Engineer: The target is arsenate reductase from Pseudomonadota: MLKIYGIRNCDTLKKTLAWFKAHDTEVEFIDYKKQPPDHALASTFVSALGWEQVINKRGTTWRKLDDAIKASINEQSAIQLMLEQPSIIKRPIIQQDDNFWVGYDESLFQSLI

The starting antibody Fv, numbered sequentially along each chain, is: VH: EVQLVQSGAEVKKPGSSVKVSCKASGGSISKHAISWVRQAPGQGLEWMGGIIPIDGDTNYAQKFQGRVTITADESTSTAYMELSSLRSEDTAVYYCARGQDKSYGIAIWGQGTLVTVSS VL: NFMLTQPHSVSESPGKTVTISCTRSSGSILIYNAYWYQQRPGSAPTTVIYRANERPSGVPDRFSGSIDSSSNSASLTISGLKTEDEADYYCQSLGGSKSAQVFGGGTKLTVL

Computed backbone of the complex, before any changes:
Amino acid sequence: MLKIYGIRNCDTLKKTLAWFKAHDTEVEFIDYKKQPPDHALASTFVSALGWEQVINKRGTTWRKLDDAIKASINEQSAIQLMLEQPSIIKRPIIQQDDNFWVGYDESLFQSLI
Amino acid sequence: EVQLVQSGAEVKKPGSSVKVSCKASGGSISKHAISWVRQAPGQGLEWMGGIIPIDGDTNYAQKFQGRVTITADESTSTAYMELSSLRSEDTAVYYCARGQDKSYGIAIWGQGTLVTVSS
Amino acid sequence: NFMLTQPHSVSESPGKTVTISCTRSSGSILIYNAYWYQQRPGSAPTTVIYRANERPSGVPDRFSGSIDSSSNSASLTISGLKTEDEADYYCQSLGGSKSAQVFGGGTKLTVL
Repeated sequence: MLKIYGIRNCDTLKKTLAWFKAHDTEVEFIDYKKQPPDHALASTFVSALGWEQVINKRGTTWRKLDDAIKASINEQSAIQLMLEQPSIIKRPIIQQDDNFWVGYDESLFQSLI
Repeated sequence: EVQLVQSGAEVKKPGSSVKVSCKASGGSISKHAISWVRQAPGQGLEWMGGIIPIDGDTNYAQKFQGRVTITADESTSTAYMELSSLRSEDTAVYYCARGQDKSYGIAIWGQGTLVTVSS
Repeated sequence: NFMLTQPHSVSESPGKTVTISCTRSSGSILIYNAYWYQQRPGSAPTTVIYRANERPSGVPDRFSGSIDSSSNSASLTISGLKTEDEADYYCQSLGGSKSAQVFGGGTKLTVL
């Protein structure tokens, strides 16, 4: 069963869930707001995707960070940010078994069903 | 070396406003975070807010939201803090402070401006 | 919101070493760093440690800073303690947003 990670009120996440429903594919949705990632999950995202791919630099959560934090961000501090401010994590994140992908991609979604 | 020179002490009545200036000499404020920090008599330091002038980025502590206005004039390298609706507990020394960059970590402090609010 | 907790006071003899702690209540101090300010009586604060462990120009090398992620704390260490080091010491750590800058309550250092 596919796992979809994100924030339910995010338009891209809603579009992702609607796509799988329209293609008769049952998915497990994990909401960062209700089930914030623990250290193990955040570490898994970073190992699979790289922290630069997981951190959402286009949102208000990133923009409100002090410049010192942005300038010195690394793998360790990125993981800690994901734990403290889950809204910084890109969505959707798609998991099938041990494989992970980031973003809305219908060609990818077709290959997973 | 960069110095922050603040305007002189002020005595104000309750309900009025005060505007304190902070001029950088020997340097610029444009690409630096400028903070305003106050210290009531015998008390600790309290961050009020700040500005990053080149970005037009103003940030206020929630306690002061609605009463404090922070501005900057890059052409004169001067920041300003205006506090309205003054009351006796606003009696404090007001410091401006500058980061090394756009970070609110403080590198340089002004000399302080005593504002006394007398009933 | 978060708090920074410092001991109210510390004392030590000239020539000895003192360490002042600053514990962050939430959010990792590894991310948000720590800054240390010295305030002598009647004077404006001055920065003695920038960004956890950097000394500004003119600050003696007997001042040092460190961060311990396991206790979520920062420390200011002053070795070779001098009577002129008698002051209040404040820590600062960055907030999770620019609007949430916080100072510790301060530590009075007495040199006896």

Analyst: Every structure and outcome here is predicted, and none is measured.

Engineer: What does VL Y32I, in CDR-L1, do?

Analyst: It comes out far behind the starting design in the prediction. The tyrosine packs against target I69 and E84 and hydrogen-bonds to E84 and Q85, while the isoleucine variant has no reliable placement. Isoleucine keeps the hydrophobic character but lacks the ring and hydroxyl, which this partly polar patch probably needs.

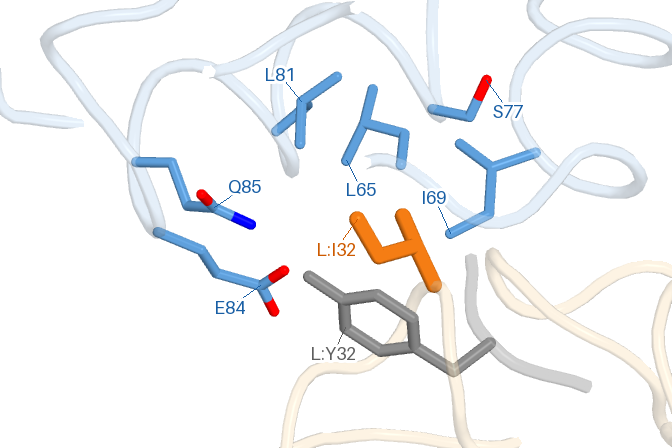
VL Y32I is shown with the old side chain gray, the new one orange, and target L65, I69, S77, L81, E84 and Q85 blue. Dashes in these pictures mark polar contacts in a single prediction; the text goes by what most predictions agree on, which may be fewer bonds.

Engineer: And VL G27I, in the same loop?

Analyst: That variant falls far behind, so the start remains the incumbent. Glycine only grazes target E84, and with isoleucine the complex is not confidently modelled. A branched, nonpolar side chain may be a poor neighbor for that carboxylate.

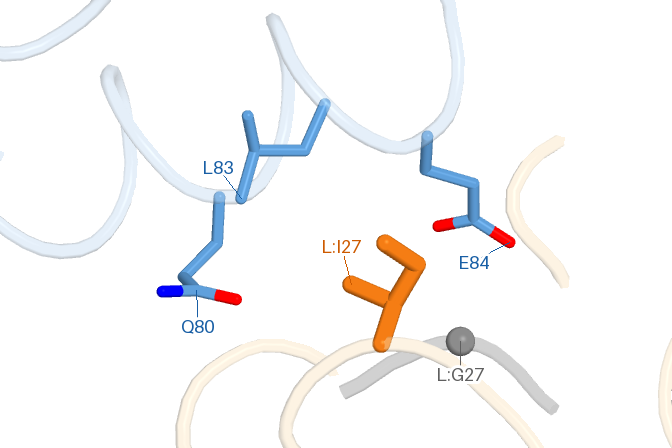
VL G27I is shown with target Q80, L83 and E84.

Engineer: How does VL A52N, in CDR-L2, fare?

Analyst: It comes out ahead and becomes the incumbent. Neither residue makes steady contact with the target. Elsewhere, VL I31 trades packing against target S77 for E84, and VL Y32 and the VL G96 backbone lose their hydrogen bonds to target Q85. These shifts don't explain the gain, which may be indirect.

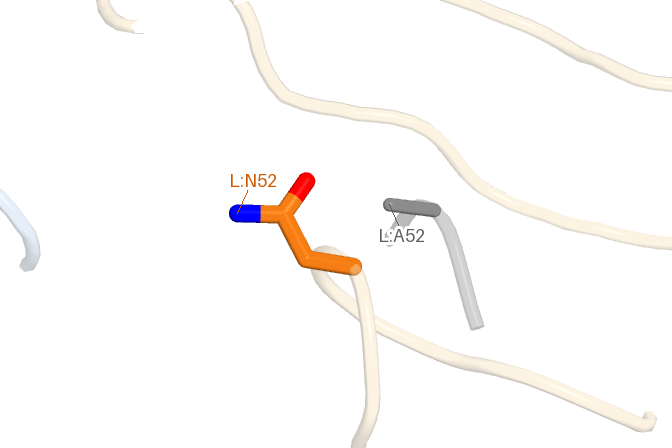
VL A52N is shown with no target residue close enough to draw.

Engineer: What about VH S103L, in CDR-H3?

Analyst: The prediction puts it far behind the incumbent. Serine hydrogen-bonds to target D66 and rests against A68, whereas leucine leaves the docking uncertain. Losing the hydroxyl and adding nonpolar bulk beside an aspartate could both contribute.

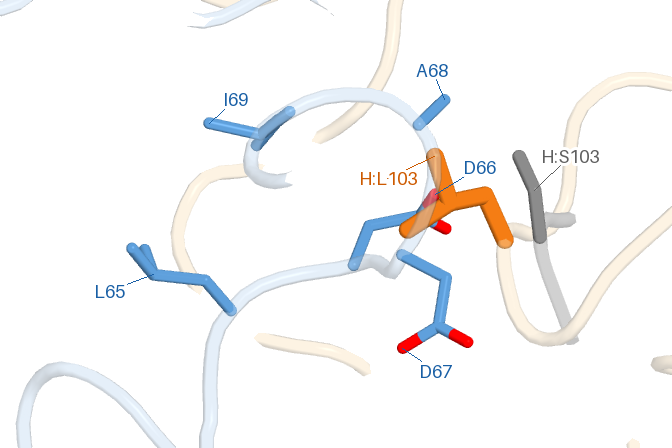
VH S103L, laid onto the earlier design's pose, is shown with target L65, D66, D67, A68 and I69.

Engineer: What does VL G27I do with VL N52 in place?

Analyst: Again it lands far behind. The glancing contact between glycine and target E84 gives way to a complex with no dependable pose, so isoleucine is disfavored in both backgrounds.

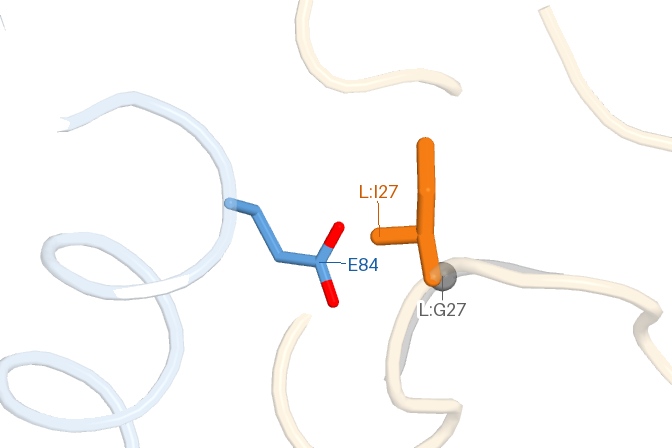
VL G27I is shown with target E84.

Engineer: And VL G95E, in CDR-L3?

Analyst: It comes out about level and is not kept. Glycine just brushes target I69, and glutamate finds no steady partner. The position seems to tolerate a larger, charged residue without profiting from it.

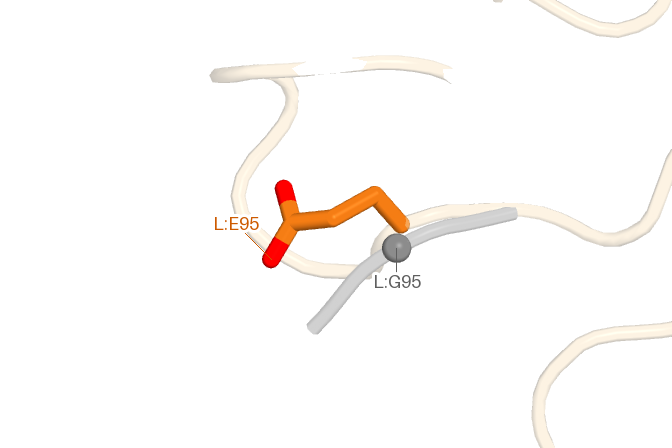
VL G95E is shown with no target residue within drawing range.

Engineer: What happens with VH Y104A, in CDR-H3?

Analyst: It trails the incumbent by a wide margin. The tyrosine hydrogen-bonds to target D66 through its backbone, and the alanine variant cannot be placed with confidence. Alanine has the same backbone groups, so that contact alone doesn't explain the loss. Perhaps the ring helps hold the loop in shape.

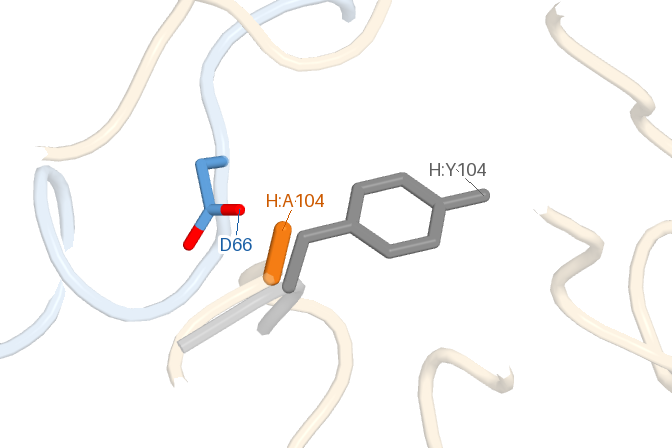
VH Y104A, laid onto the earlier design's pose, is shown with target D66.

Engineer: And VH Y104P at that position?

Analyst: Proline also comes out far behind. No convincing pose replaces the one with the backbone bond to target D66. Proline restricts the backbone and has no amide hydrogen, but since alanine fares badly too, the missing tyrosine side chain is the likelier shared cause.

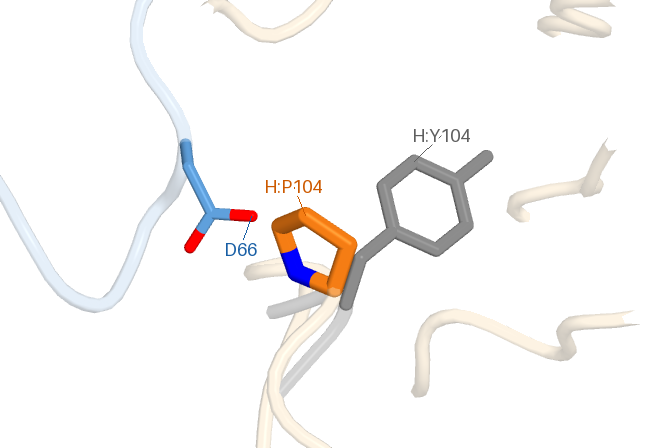
VH Y104P, superimposed on the earlier design's pose, is shown with target D66.

Engineer: Where does VL K98L, in CDR-L3, rank?

Analyst: It is roughly even with the incumbent, so lysine stays. Lysine lightly touches target R63, K64, L65 and D66, while leucine packs against D66. The positive charge apparently adds little here, and the new packing brings no clear advantage.

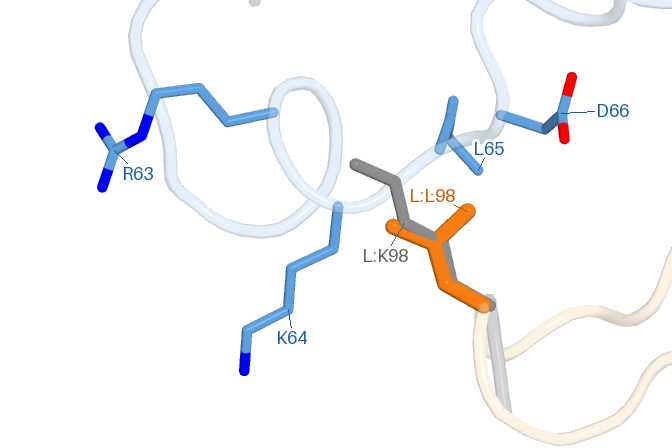
VL K98L is shown with target R63, K64, L65 and D66.

Engineer: What about VL G27R, in CDR-L1?

Analyst: Arginine comes out ahead in the prediction and joins VL N52 in the incumbent. Where glycine hardly reaches target E84, arginine packs against it and forms a salt bridge. Set beside the isoleucine variants, this suggests there is room for a side chain that is flexible and complements the acid. CDR-H3 also gains contacts with target D67: the VH K102 backbone hydrogen-bonds to it, and VH D101 packs against it, bringing two negative charges close.

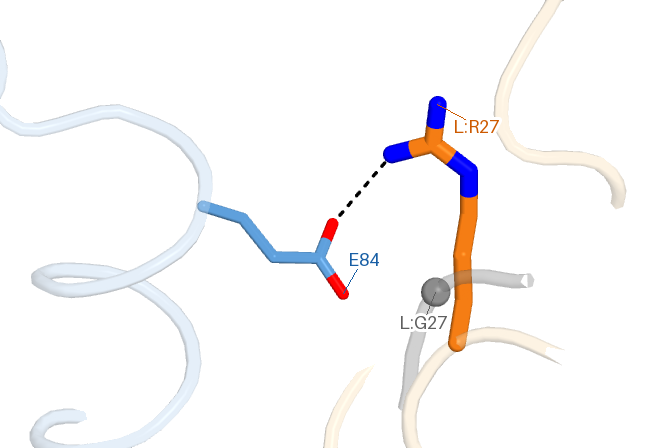
VL G27R is shown with target E84.

Engineer: How does VL G96F, in CDR-L3, compare?

Analyst: It comes out behind and is dropped. Neither glycine nor phenylalanine holds a steady target contact, but the VH K102 backbone loses its bond to target D67. The cost looks indirect, possibly because the ring or the loss of glycine's flexibility shifts the loops.

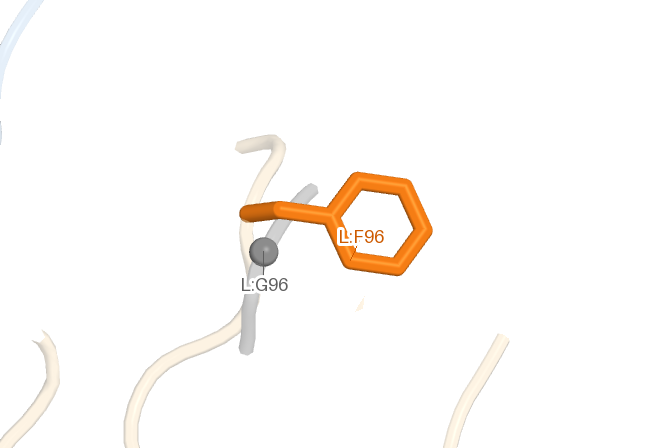
VL G96F is shown with no target residue near enough to include.

Engineer: And VL I31F, in CDR-L1?

Analyst: The variant ends up far behind. Isoleucine nestles among target I69, Q80, L81 and E84, all in helices, and phenylalanine yields no trustworthy arrangement. Both are hydrophobic, so shape is the probable issue: the longer, rigid ring may not fit.

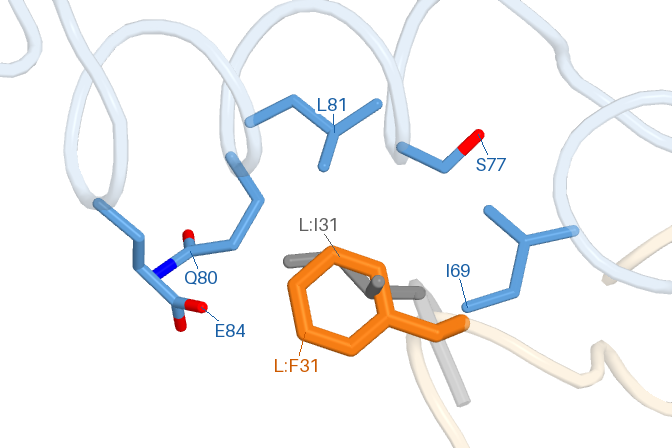
VL I31F is shown with target I69, S77, Q80, L81 and E84.

Engineer: What does VH K102R, in CDR-H3, do?

Analyst: It drops far behind in the prediction. Lysine packs against target D67 and bonds to it through the backbone, whereas the arginine variant has no well-defined pose. Keeping the charge is not enough, and the broader guanidinium group may be hard to accommodate.

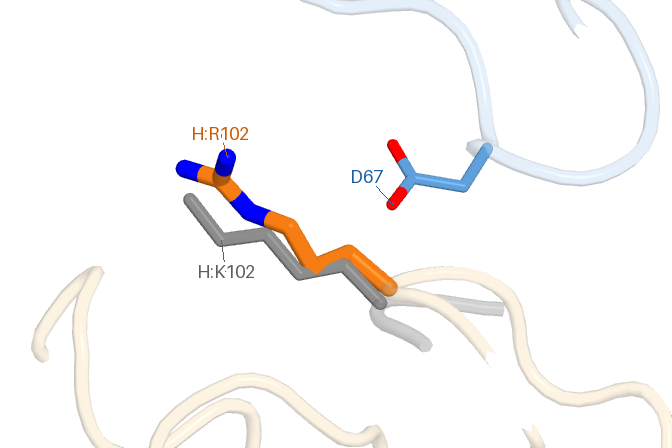
VH K102R, laid onto the earlier design's pose, is shown with target D67.

Engineer: How about VL N33G, in CDR-L1?

Analyst: That one falls behind, and the incumbent stands. Asparagine hydrogen-bonds to target S72 and the backbone of A68, while glycine makes no lasting contact. VL R27 and VL Y32 gain contacts with target Q85, and VL I31 with target S77, but VH D101 loses its contact with target D67 and VH K102 its backbone bond there. The asparagine's bonds may help seat both chains on the target.

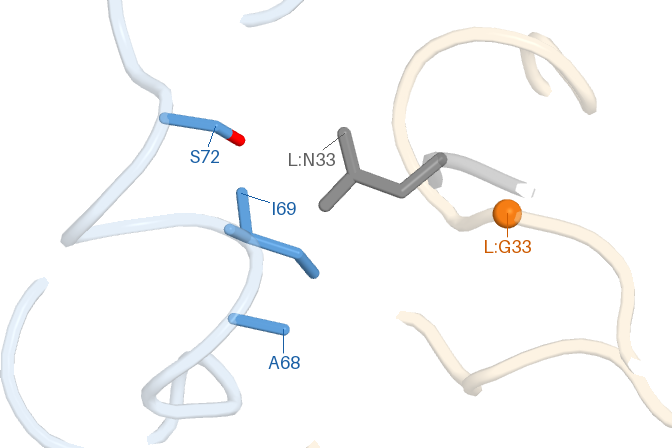
VL N33G is shown with target A68, I69 and S72.

Engineer: And VH D101S, in CDR-H3?

Analyst: It comes out ahead and is carried forward. Aspartate puts a negative charge beside target D67, whereas serine keeps the packing and hydrogen-bonds to it. VH K102 adds a backbone-to-backbone bond with that same residue, though VH S103 stops packing against target A68. Exchanging repulsion for a hydrogen bond plausibly accounts for the gain.

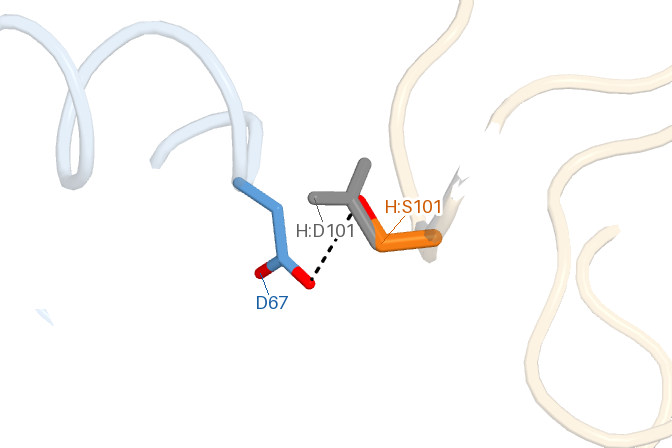
VH D101S is shown with target D67.

Engineer: Which design is best overall?

Analyst: The one with the replacements VL A52N, VL G27R and VH D101S. It comes out far ahead of the start, and its predicted interface is moderately confident. Its sequence is: VH: EVQLVQSGAEVKKPGSSVKVSCKASGGSISKHAISWVRQAPGQGLEWMGGIIPIDGDTNYAQKFQGRVTITADESTSTAYMELSSLRSEDTAVYYCARGQSKSYGIAIWGQGTLVTVSS VL: NFMLTQPHSVSESPGKTVTISCTRSSRSILIYNAYWYQQRPGSAPTTVIYRNNERPSGVPDRFSGSIDSSSNSASLTISGLKTEDEADYYCQSLGGSKSAQVFGGGTKLTVL

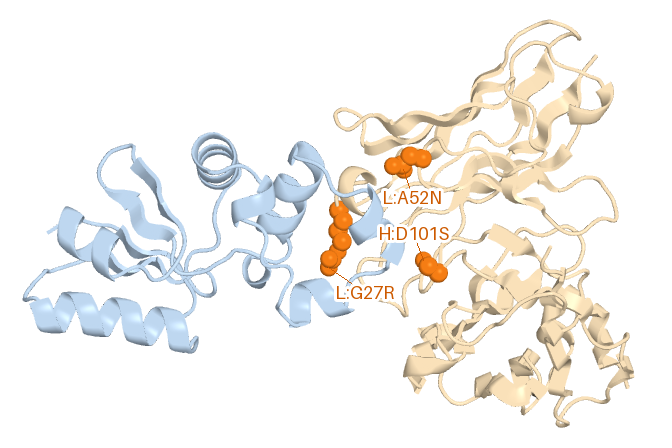
The whole final complex is shown with the target pale blue, the binder pale orange, and side chains that differ from the start as orange spheres.

Engineer: What does this target want from a binder?

Analyst: The predictions favor suitable partners for its acidic residues and well-fitted packing on its helices. CDR-L1 covers the helical surface, with aliphatic VL I31 against target I69 and L81, and VL L30, which no variant tests, against target Q76 and S77. Target E84 takes a salt bridge from VL R27 and hydrogen bonds from VL Y32 and the VL S28 backbone, while the amide of VL N33 bonds to target A68 and S72. Asparagine is also preferred to alanine at VL 52, without steady contact.

CDR-H3 meets target D66 and D67. There the predictions favor small hydroxyl side chains at VH 101 and VH 103, lysine at VH 102 and tyrosine at VH 104. They show no gain from the CDR-L3 replacements tried. They disfavor an acid beside target D67, isoleucine at VL 27, leucine at VH 103, larger substitutes for VL I31 or VH K102, and giving up VL Y32, VL N33 or VH Y104.